# Designing a nanobody against the circadian clock protein KaiB

The target is KaiB from Sedimentisphaera, possibly a single domain of it: MSGDNTLMVLRLYVAGKNVNSTLAIENLEKLCRRCNSFEYDLKIVDVLKNPETALEKGIFVTPALEILEPAPGGMVYGTLSDSAVLKPFFPNL

The starting nanobody, numbered sequentially along its chain, is: QVQLVESGGGLVQAGGSLRLSCAASGSTSGILARGWYRQAPGKQRELVAAILSDGEIYYADSVKGRFTLSRDNAKNTVYLQMNSLKPEDTAVYYCNVQKYVDYWGQGTQVTVSS

Predicted starting complex, target first:
């Protein structure tokens, strides 16, 4: 039974303050509160402050959620509004 | 779901050229970006070039001026024209599409000999 809280390392990339950035932040915070399978290390990264780092990671479109851990991880693009897209990464959803 | 088919890799002498192609099929509406990454043995995968849905194009500094990314929307295909190739361009090149998540091709080997 895998009921223990695995660490999930998340980075949410946003470009300044706009409607899509606000929606993505709100949706991610709700998701983390509702999905209790993981302990979360969540950081919000404004790509305008570190544009070279974002480009090197291939982050051309914001909002973008990077799942660094657990492996294999991945990227989810958009406002995080579609639970079907999120379910492969958040199994309690 | 997006499926990607790469072609055009091979062996070429330094200074030479290759053209990579990546055809996308499946659910291809709403694609946010298309591009190419590469991975040399023992190295991390790195961005080479990408084109956004609005036509804006980004290149890695190491390839600017030598590589040209283009697209043919009617064929759902992006092309990477690789000129003035150097041995350090040797890698597996992966086609990438960003939609809801990343989609990846199988990879095509590019080998540049001196």
């Amino acid at each position: 039974m895998s009921g223990d809280n695995t660490l999930m390392v998340l980075r949410l990339y946003v470009a300044g303050k706009n409607v899509n950035s606000t929606l993505a932040i709100e949706n991610l915070e709700k998701l983390c509160r509702r999905c209790n399978s993981f302990e979360y290390d969540l950081k919000i990264v404004d790509v305008l402050k570190n544009p070279e780092t974002a480009l090197e990671k291939g982050i051309f479109v914001t909002p973008a959620l990077e799942i660094l851990e657990p492996a294999p991880g991945g990227m989810v693009y958009g406002t995080l509004s579609d639970s079907a897209v999120l379910k492969p990464f958040f199994p309690n959803l | 779901q997006v499926q990607l088919v790469e072609s055009g890799g091979g062996l070429v002498q330094a200074g030479g050229s290759l053209r990579l192609s990546c055809a996308a099929s499946g659910s291809t509406s709403g694609i946010l970006a298309r591009g190419w990454y590469r991975q040399a043995p023992g190295k991390q995968r790195e961005l080479v070039a990408a084109i956004l849905s609005d036509g804006e194009i980004y290149y890695a500094d190491s390839v600017k001026g030598r590589f040209t990314l283009s697209r043919d929307n009617a064929k759902n295909t992006v092309y990477l024209q690789m000129n003035s190739l150097k041995p350090e361009d040797t890698a597996v090149y992966y086609c990438n599409v960003q939609k809801y998540v990343d989609y990846w091709g199988q990879g095509t080997q590019v080998t540049v000999s001196s």

All structures and binding effects described here are computed, not measured.

## 1. Positions 50 and 101

Isoleucine in place of the nanobody's Ala50, with histidine in place of Val101, scores far below the starting design and yields no reliable model of the complex. Ala50 in CDR2 rests against target Phe60, where a branched side chain may not fit. Val101 in CDR3 only grazes a hydrophobic patch including target Val76 and Phe89, which may not welcome a polar ring.

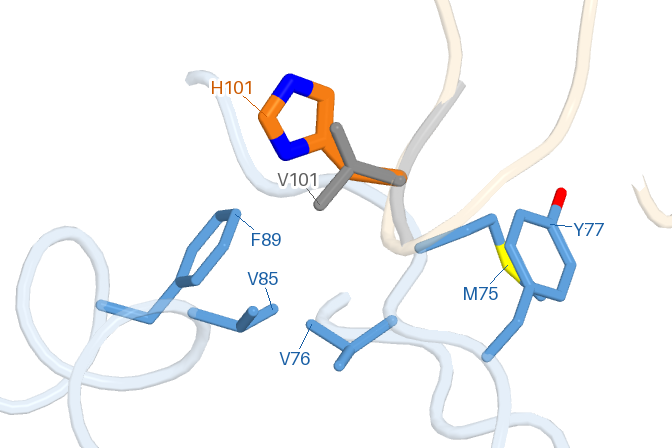
His101 (orange) and the original valine (gray), overlaid on the earlier pose near target Met75, Val76, Tyr77, Val85 and Phe89 (blue). Each close-up shows one of several predicted models, with close polar atoms joined by dashes; the discussion ignores those that don't recur across predictions.

## 2. Positions 50 and 100

Tyrosine in place of Ala50 and leucine in place of Tyr100 are expected to hurt badly, again leaving the binding mode uncertain. In the starting design, Tyr100 makes a main-chain hydrogen bond with target Tyr77 and leans on target Val85. Leucine could keep that bond, so crowding at 50 is a plausible, though unisolated, cause.

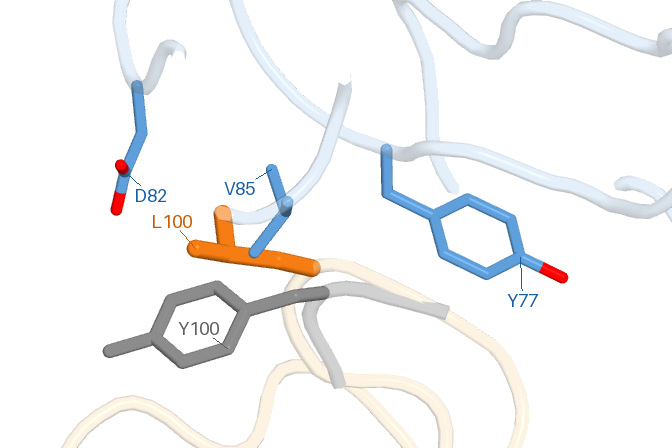
Leucine replacing Tyr100, with target Tyr77, Asp82 and Val85.

## 3. Position 32

Phenylalanine in place of Leu32 in CDR1 is predicted to strengthen binding. Both side chains lie against target Val61 and Tyr77, but the neighboring Ala33 now also meets target Phe60. The ring may settle the loop more snugly on this hydrophobic surface. This variant becomes the current lead.

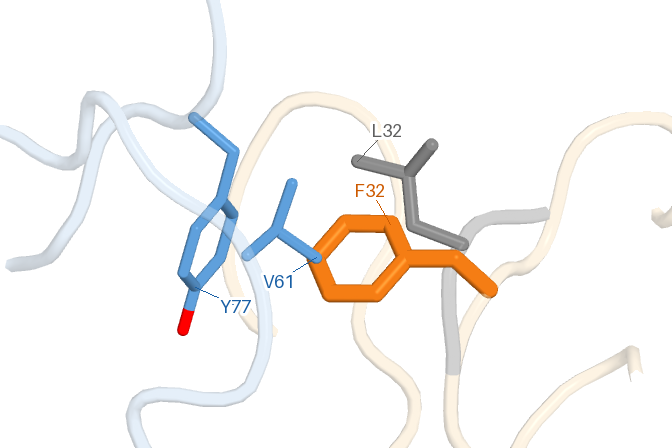
Phenylalanine replacing Leu32, beside target Val61 and Tyr77.

## 4. Positions 32 and 100

Leucine in place of Phe32, with tryptophan in place of Tyr100, scores far below the current lead. Leu32 still reaches target Val61 and Tyr77, but Ala33 loses target Phe60. Tryptophan keeps the tyrosine's contacts with target Tyr77 and Val85, so its bulk buys nothing visible. Undoing the earlier gain probably explains part of the drop.

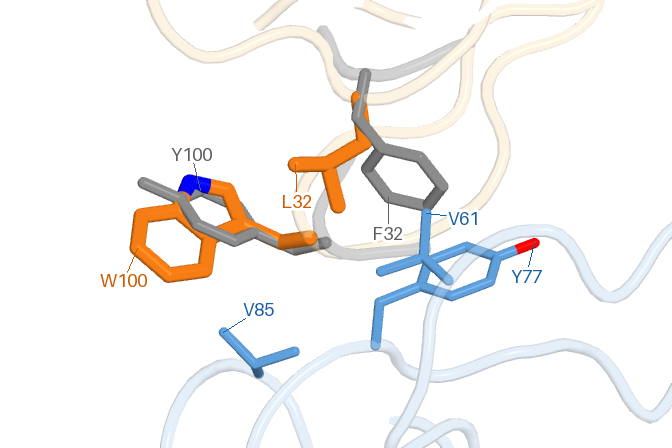
Trp100 and Leu32, with target Val61, Tyr77 and Val85.

## 5. Positions 100 and 102

Phenylalanine in place of Tyr100 and valine in place of Asp102 are predicted to weaken binding sharply, and the complex cannot be modelled with confidence. The first removes only a hydroxyl. The second looks more disruptive, because Asp102 lies against target Met75 and Tyr77 and hydrogen-bonds to the latter, which valine's side chain cannot do.

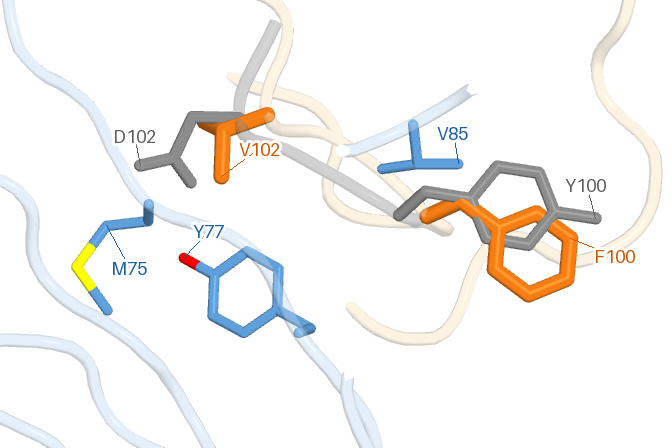
Phe100 and Val102, overlaid on the earlier pose near target Met75, Tyr77 and Val85.

## 6. Position 98

Glutamate in place of Gln98 is expected to hurt severely, leaving no dependable pose. This CDR3 glutamine hydrogen-bonds to the backbone of target Gly58 and nestles against target Phe60 and Tyr77. Glutamate has nearly the same shape, so chemistry is the likely cause: it loses the amide donor and brings a charge between aromatic rings.

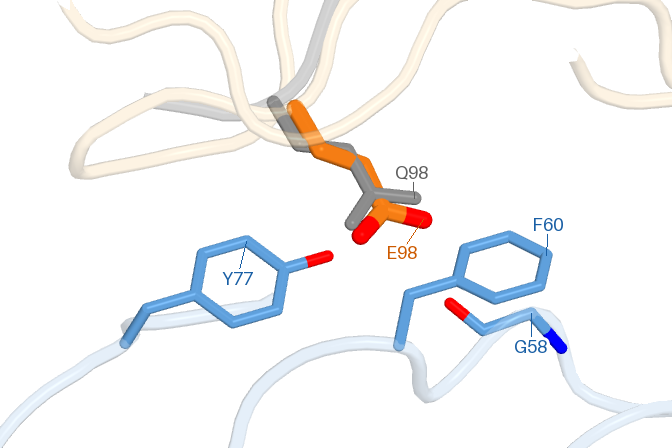
Glutamate replacing Gln98, among target Gly58, Phe60 and Tyr77.

## 7. Positions 32 and 100

Isoleucine in place of Phe32, with aspartate in place of Tyr100, scores above the current lead. Ile32 still covers target Val61 and Tyr77, while Asp100 retains the main-chain bond to target Tyr77 and the contact with target Val85. Neither position seems to need a ring, though the contacts do not explain the gain. Both replacements are carried forward.

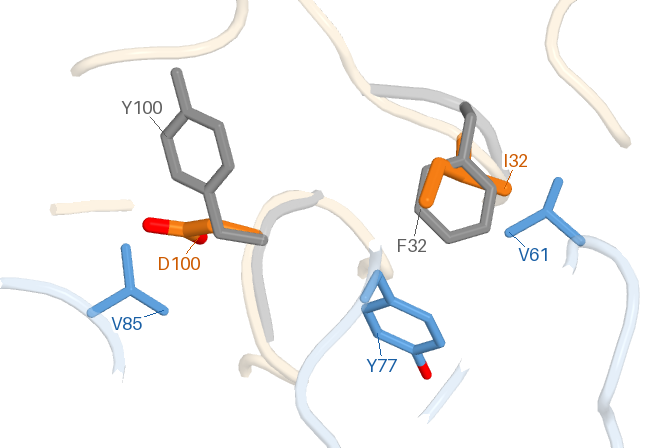
Asp100 and Ile32, with target Val61, Tyr77 and Val85.

## 8. Positions 100 and 101

Tyrosine in place of Asp100 and isoleucine in place of Val101 score about level with the current lead. Position 100 keeps its partners, and isoleucine touches target Val76 and Phe89 just as valine now does. Both may be neutral here, or their effects may cancel. Neither is kept.

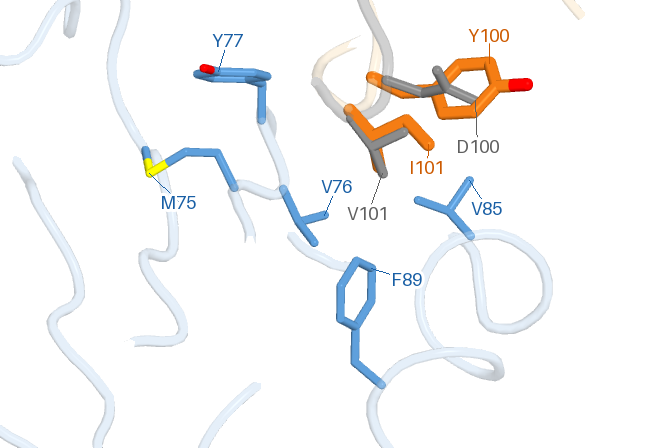
Ile101 and Tyr100, with target Met75, Val76, Tyr77, Val85 and Phe89.

## 9. Positions 98 and 102

Histidine in place of Gln98 and tryptophan in place of Asp102 are predicted to weaken binding greatly, with no convincing placement on KaiB. The original residues hydrogen-bond to target Gly58 and Tyr77, respectively. Rigid rings probably cannot reproduce that geometry, and either replacement could be responsible.

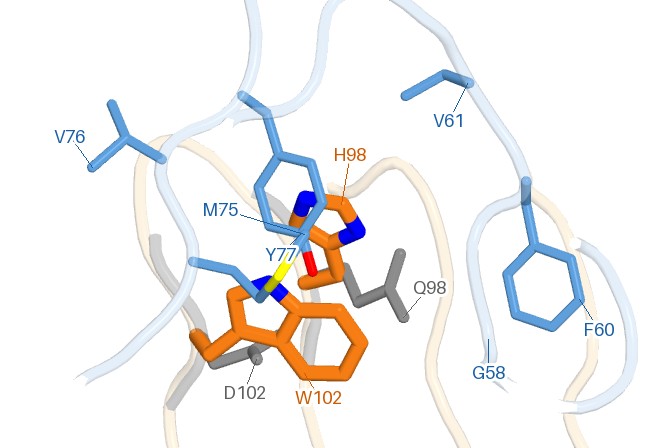
His98 and Trp102, overlaid on the earlier pose near target Gly58, Phe60, Val61 and Met75 to Tyr77.

## 10. Positions 33 and 58

With serine in place of Ala33 and aspartate in place of Tyr58, the variant scores far below the current lead and has no trustworthy pose. Ala33 touches target Phe60, and Tyr58 in CDR2 spans target Leu55 and Phe60. Both replacements offer polar groups to a greasy surface, which is probably costly.

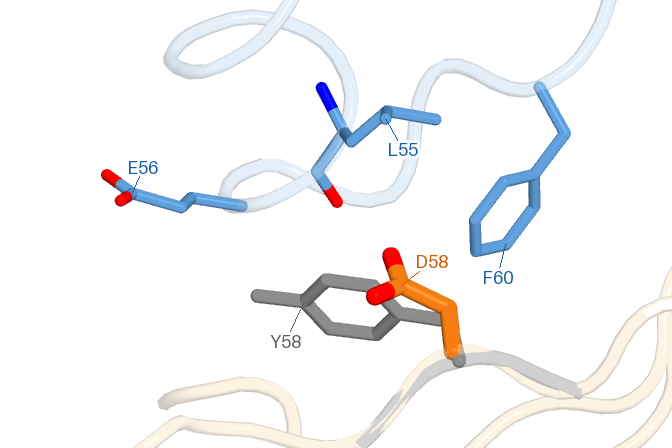
Aspartate replacing Tyr58, overlaid on the earlier pose near target Leu55, Glu56 and Phe60.

## 11. Positions 32 and 52

Leucine in place of Ile32 and tyrosine in place of Leu52 are expected to hurt considerably, and the model no longer settles on an interface. Leucine at 32 has already shown that it can meet target Val61 and Tyr77. Suspicion therefore falls on CDR2, where Leu52 abuts target Phe60 and tyrosine may be too large.

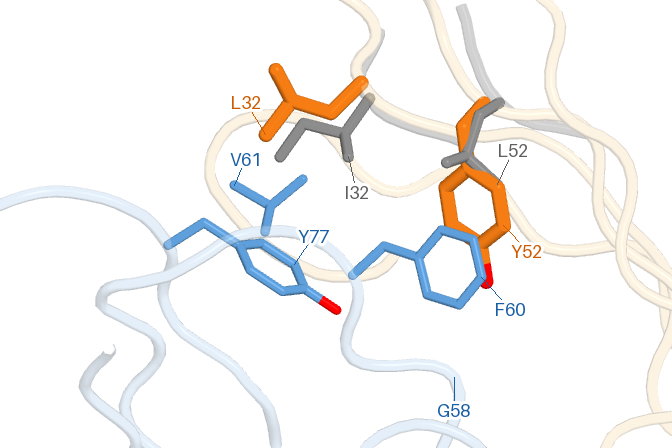
Leu32 and Tyr52, with target Gly58, Phe60, Val61 and Tyr77.

## 12. Positions 52 and 102

Tyrosine in place of Leu52, now with isoleucine in place of Asp102, also scores far below the current lead, without a credible pose. Possible crowding at target Phe60 is compounded by removing the carboxylate that bonds to target Tyr77. The two effects cannot be separated.

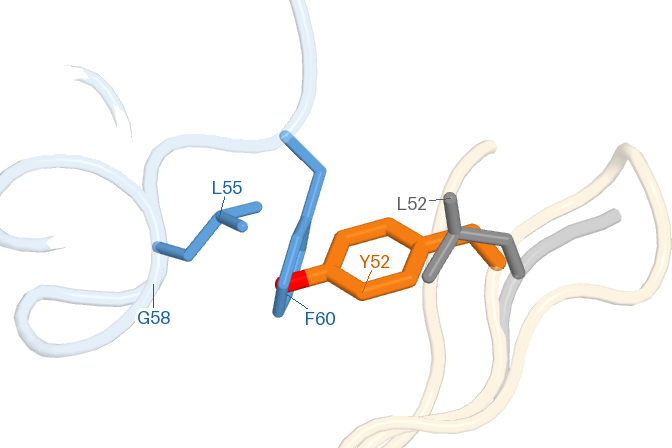
Tyrosine replacing Leu52, overlaid on the earlier pose near target Leu55, Gly58 and Phe60.

## 13. Positions 32 and 52

Histidine in place of Ile32 and proline in place of Leu52 are expected to help. His32 keeps target Val61 but gives up target Tyr77, while Pro52 preserves the contact with target Phe60. Elsewhere, the nanobody's Tyr58 gains target Glu56 and its Gln98 loses target Phe60. Compact proline may stiffen CDR2, but the credit belongs to the pair, and this variant becomes the current lead.

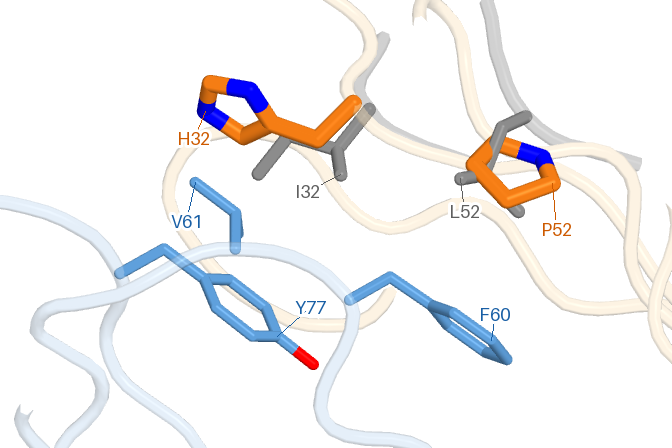
His32 and Pro52, with target Phe60, Val61 and Tyr77.

## 14. Position 58

Phenylalanine in place of Tyr58 is predicted to leave binding essentially unchanged. The ring still lies across target Leu55, Glu56 and Phe60, suggesting that the hydroxyl matters little. The nanobody's Asp61 also comes near the like-charged target Glu56, with no evident net penalty. The current lead retains tyrosine.

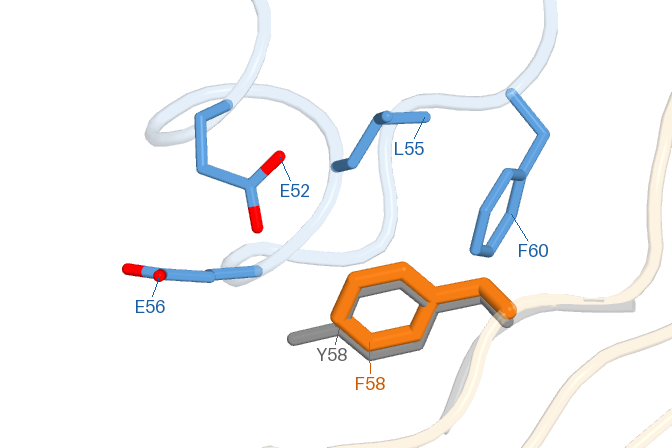
Phenylalanine replacing Tyr58, with target Glu52, Leu55, Glu56 and Phe60.

## 15. Positions 58 and 99

Histidine in place of Tyr58, with aspartate in place of Lys99, is predicted to weaken binding drastically, leaving the pose unresolved. The smaller, more polar ring may cover target Leu55 and Phe60 poorly. Lys99 merely brushes target Tyr77, but reversing its charge beside Asp100 and Asp102 could unsettle CDR3.

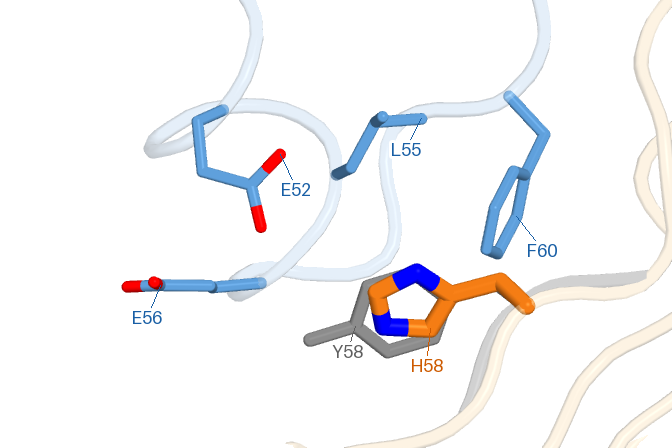
Histidine replacing Tyr58, overlaid on the earlier pose near target Glu52, Leu55, Glu56 and Phe60.

## 16. Position 100

Tyrosine in place of Asp100, this time alone, scores below the current lead. The main-chain bond to target Tyr77 and the contact with target Val85 persist, and Gln98 even gains a hydrogen bond to target Tyr77. Aspartate is thus preferred in this background, for reasons the contacts do not reveal.

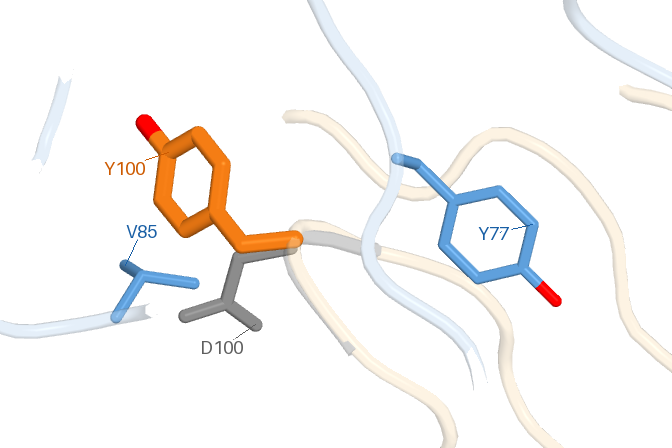
Tyrosine replacing Asp100, beside target Tyr77 and Val85.

## 17. Position 101

Tyrosine in place of Val101 is expected to hurt. Valine sits against Val76 on the target's strand, whereas tyrosine trades that contact for Phe89 on a target helix. A compact, branched residue probably suits the backbone pairing next door better.

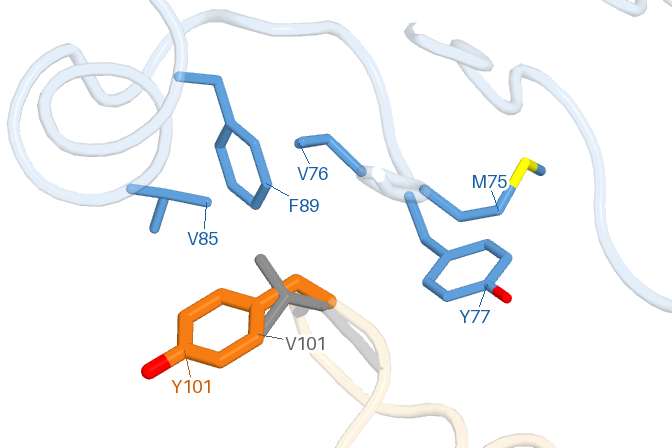
Tyrosine replacing Val101, with target Met75, Val76, Tyr77, Val85 and Phe89.

## 18. Positions 101 and 102

Isoleucine in place of Val101 and tyrosine in place of Asp102 score far below the current lead, and no pose is well supported. Isoleucine, here replacing the valine against target Val76, was accommodated in variant 8. The likelier cause is exchanging the small carboxylate beside target Met75 and Tyr77 for a bulky ring.

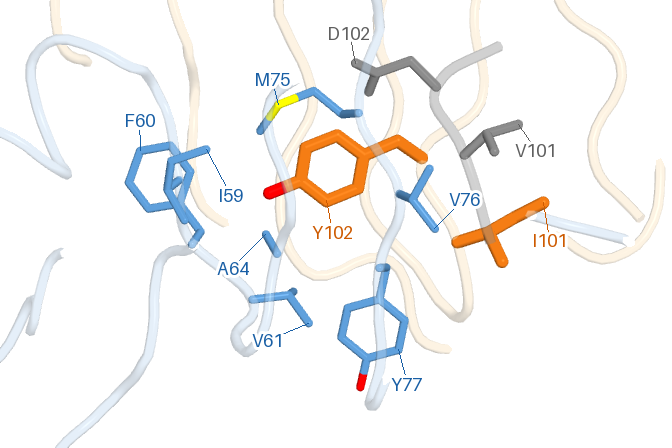
Tyr102 and Ile101, with target Ile59 to Val61, Ala64 and Met75 to Tyr77.

## What KaiB wants from a binder

The best design overall is variant 13, which carries His32, Pro52 and Asp100 and scores far above the start, with a confidently predicted interface.

Its sequence is: QVQLVESGGGLVQAGGSLRLSCAASGSTSGIHARGWYRQAPGKQRELVAAIPSDGEIYYADSVKGRFTLSRDNAKNTVYLQMNSLKPEDTAVYYCNVQKDVDYWGQGTQVTVSS

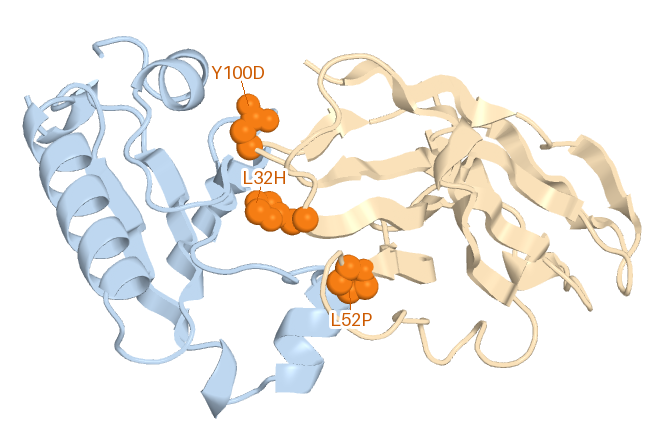
The final complex, with KaiB in pale blue, the nanobody in pale orange and side chains that differ from the start as orange spheres.

The predictions favor a close nonpolar fit around target Phe60, supplied by the nanobody's Ala33, framework Leu47, Ala50, Pro52 and Tyr58. Positions 50 and 52 appear to need modest side chains, while 58 suits tyrosine or phenylalanine. Position 32, against target Val61, accommodates varied shapes, with histidine alongside Pro52 the best combination tried.

Around target Tyr77, they favor precise polar contacts from CDR3: an amide at 98 reaching the backbone of target Gly58, aspartate at 100 pairing through its main chain, and aspartate at 102 bonding to the tyrosine. Between the aspartates, a compact hydrophobic residue at 101 meets target Val76.

The predictions argue against a negative charge at 98 and large rings at 100 or 101. Extra bulk at 50 or 52, smaller polar residues at 58 and loss of Asp102 also look best avoided, although each was tested only alongside another replacement.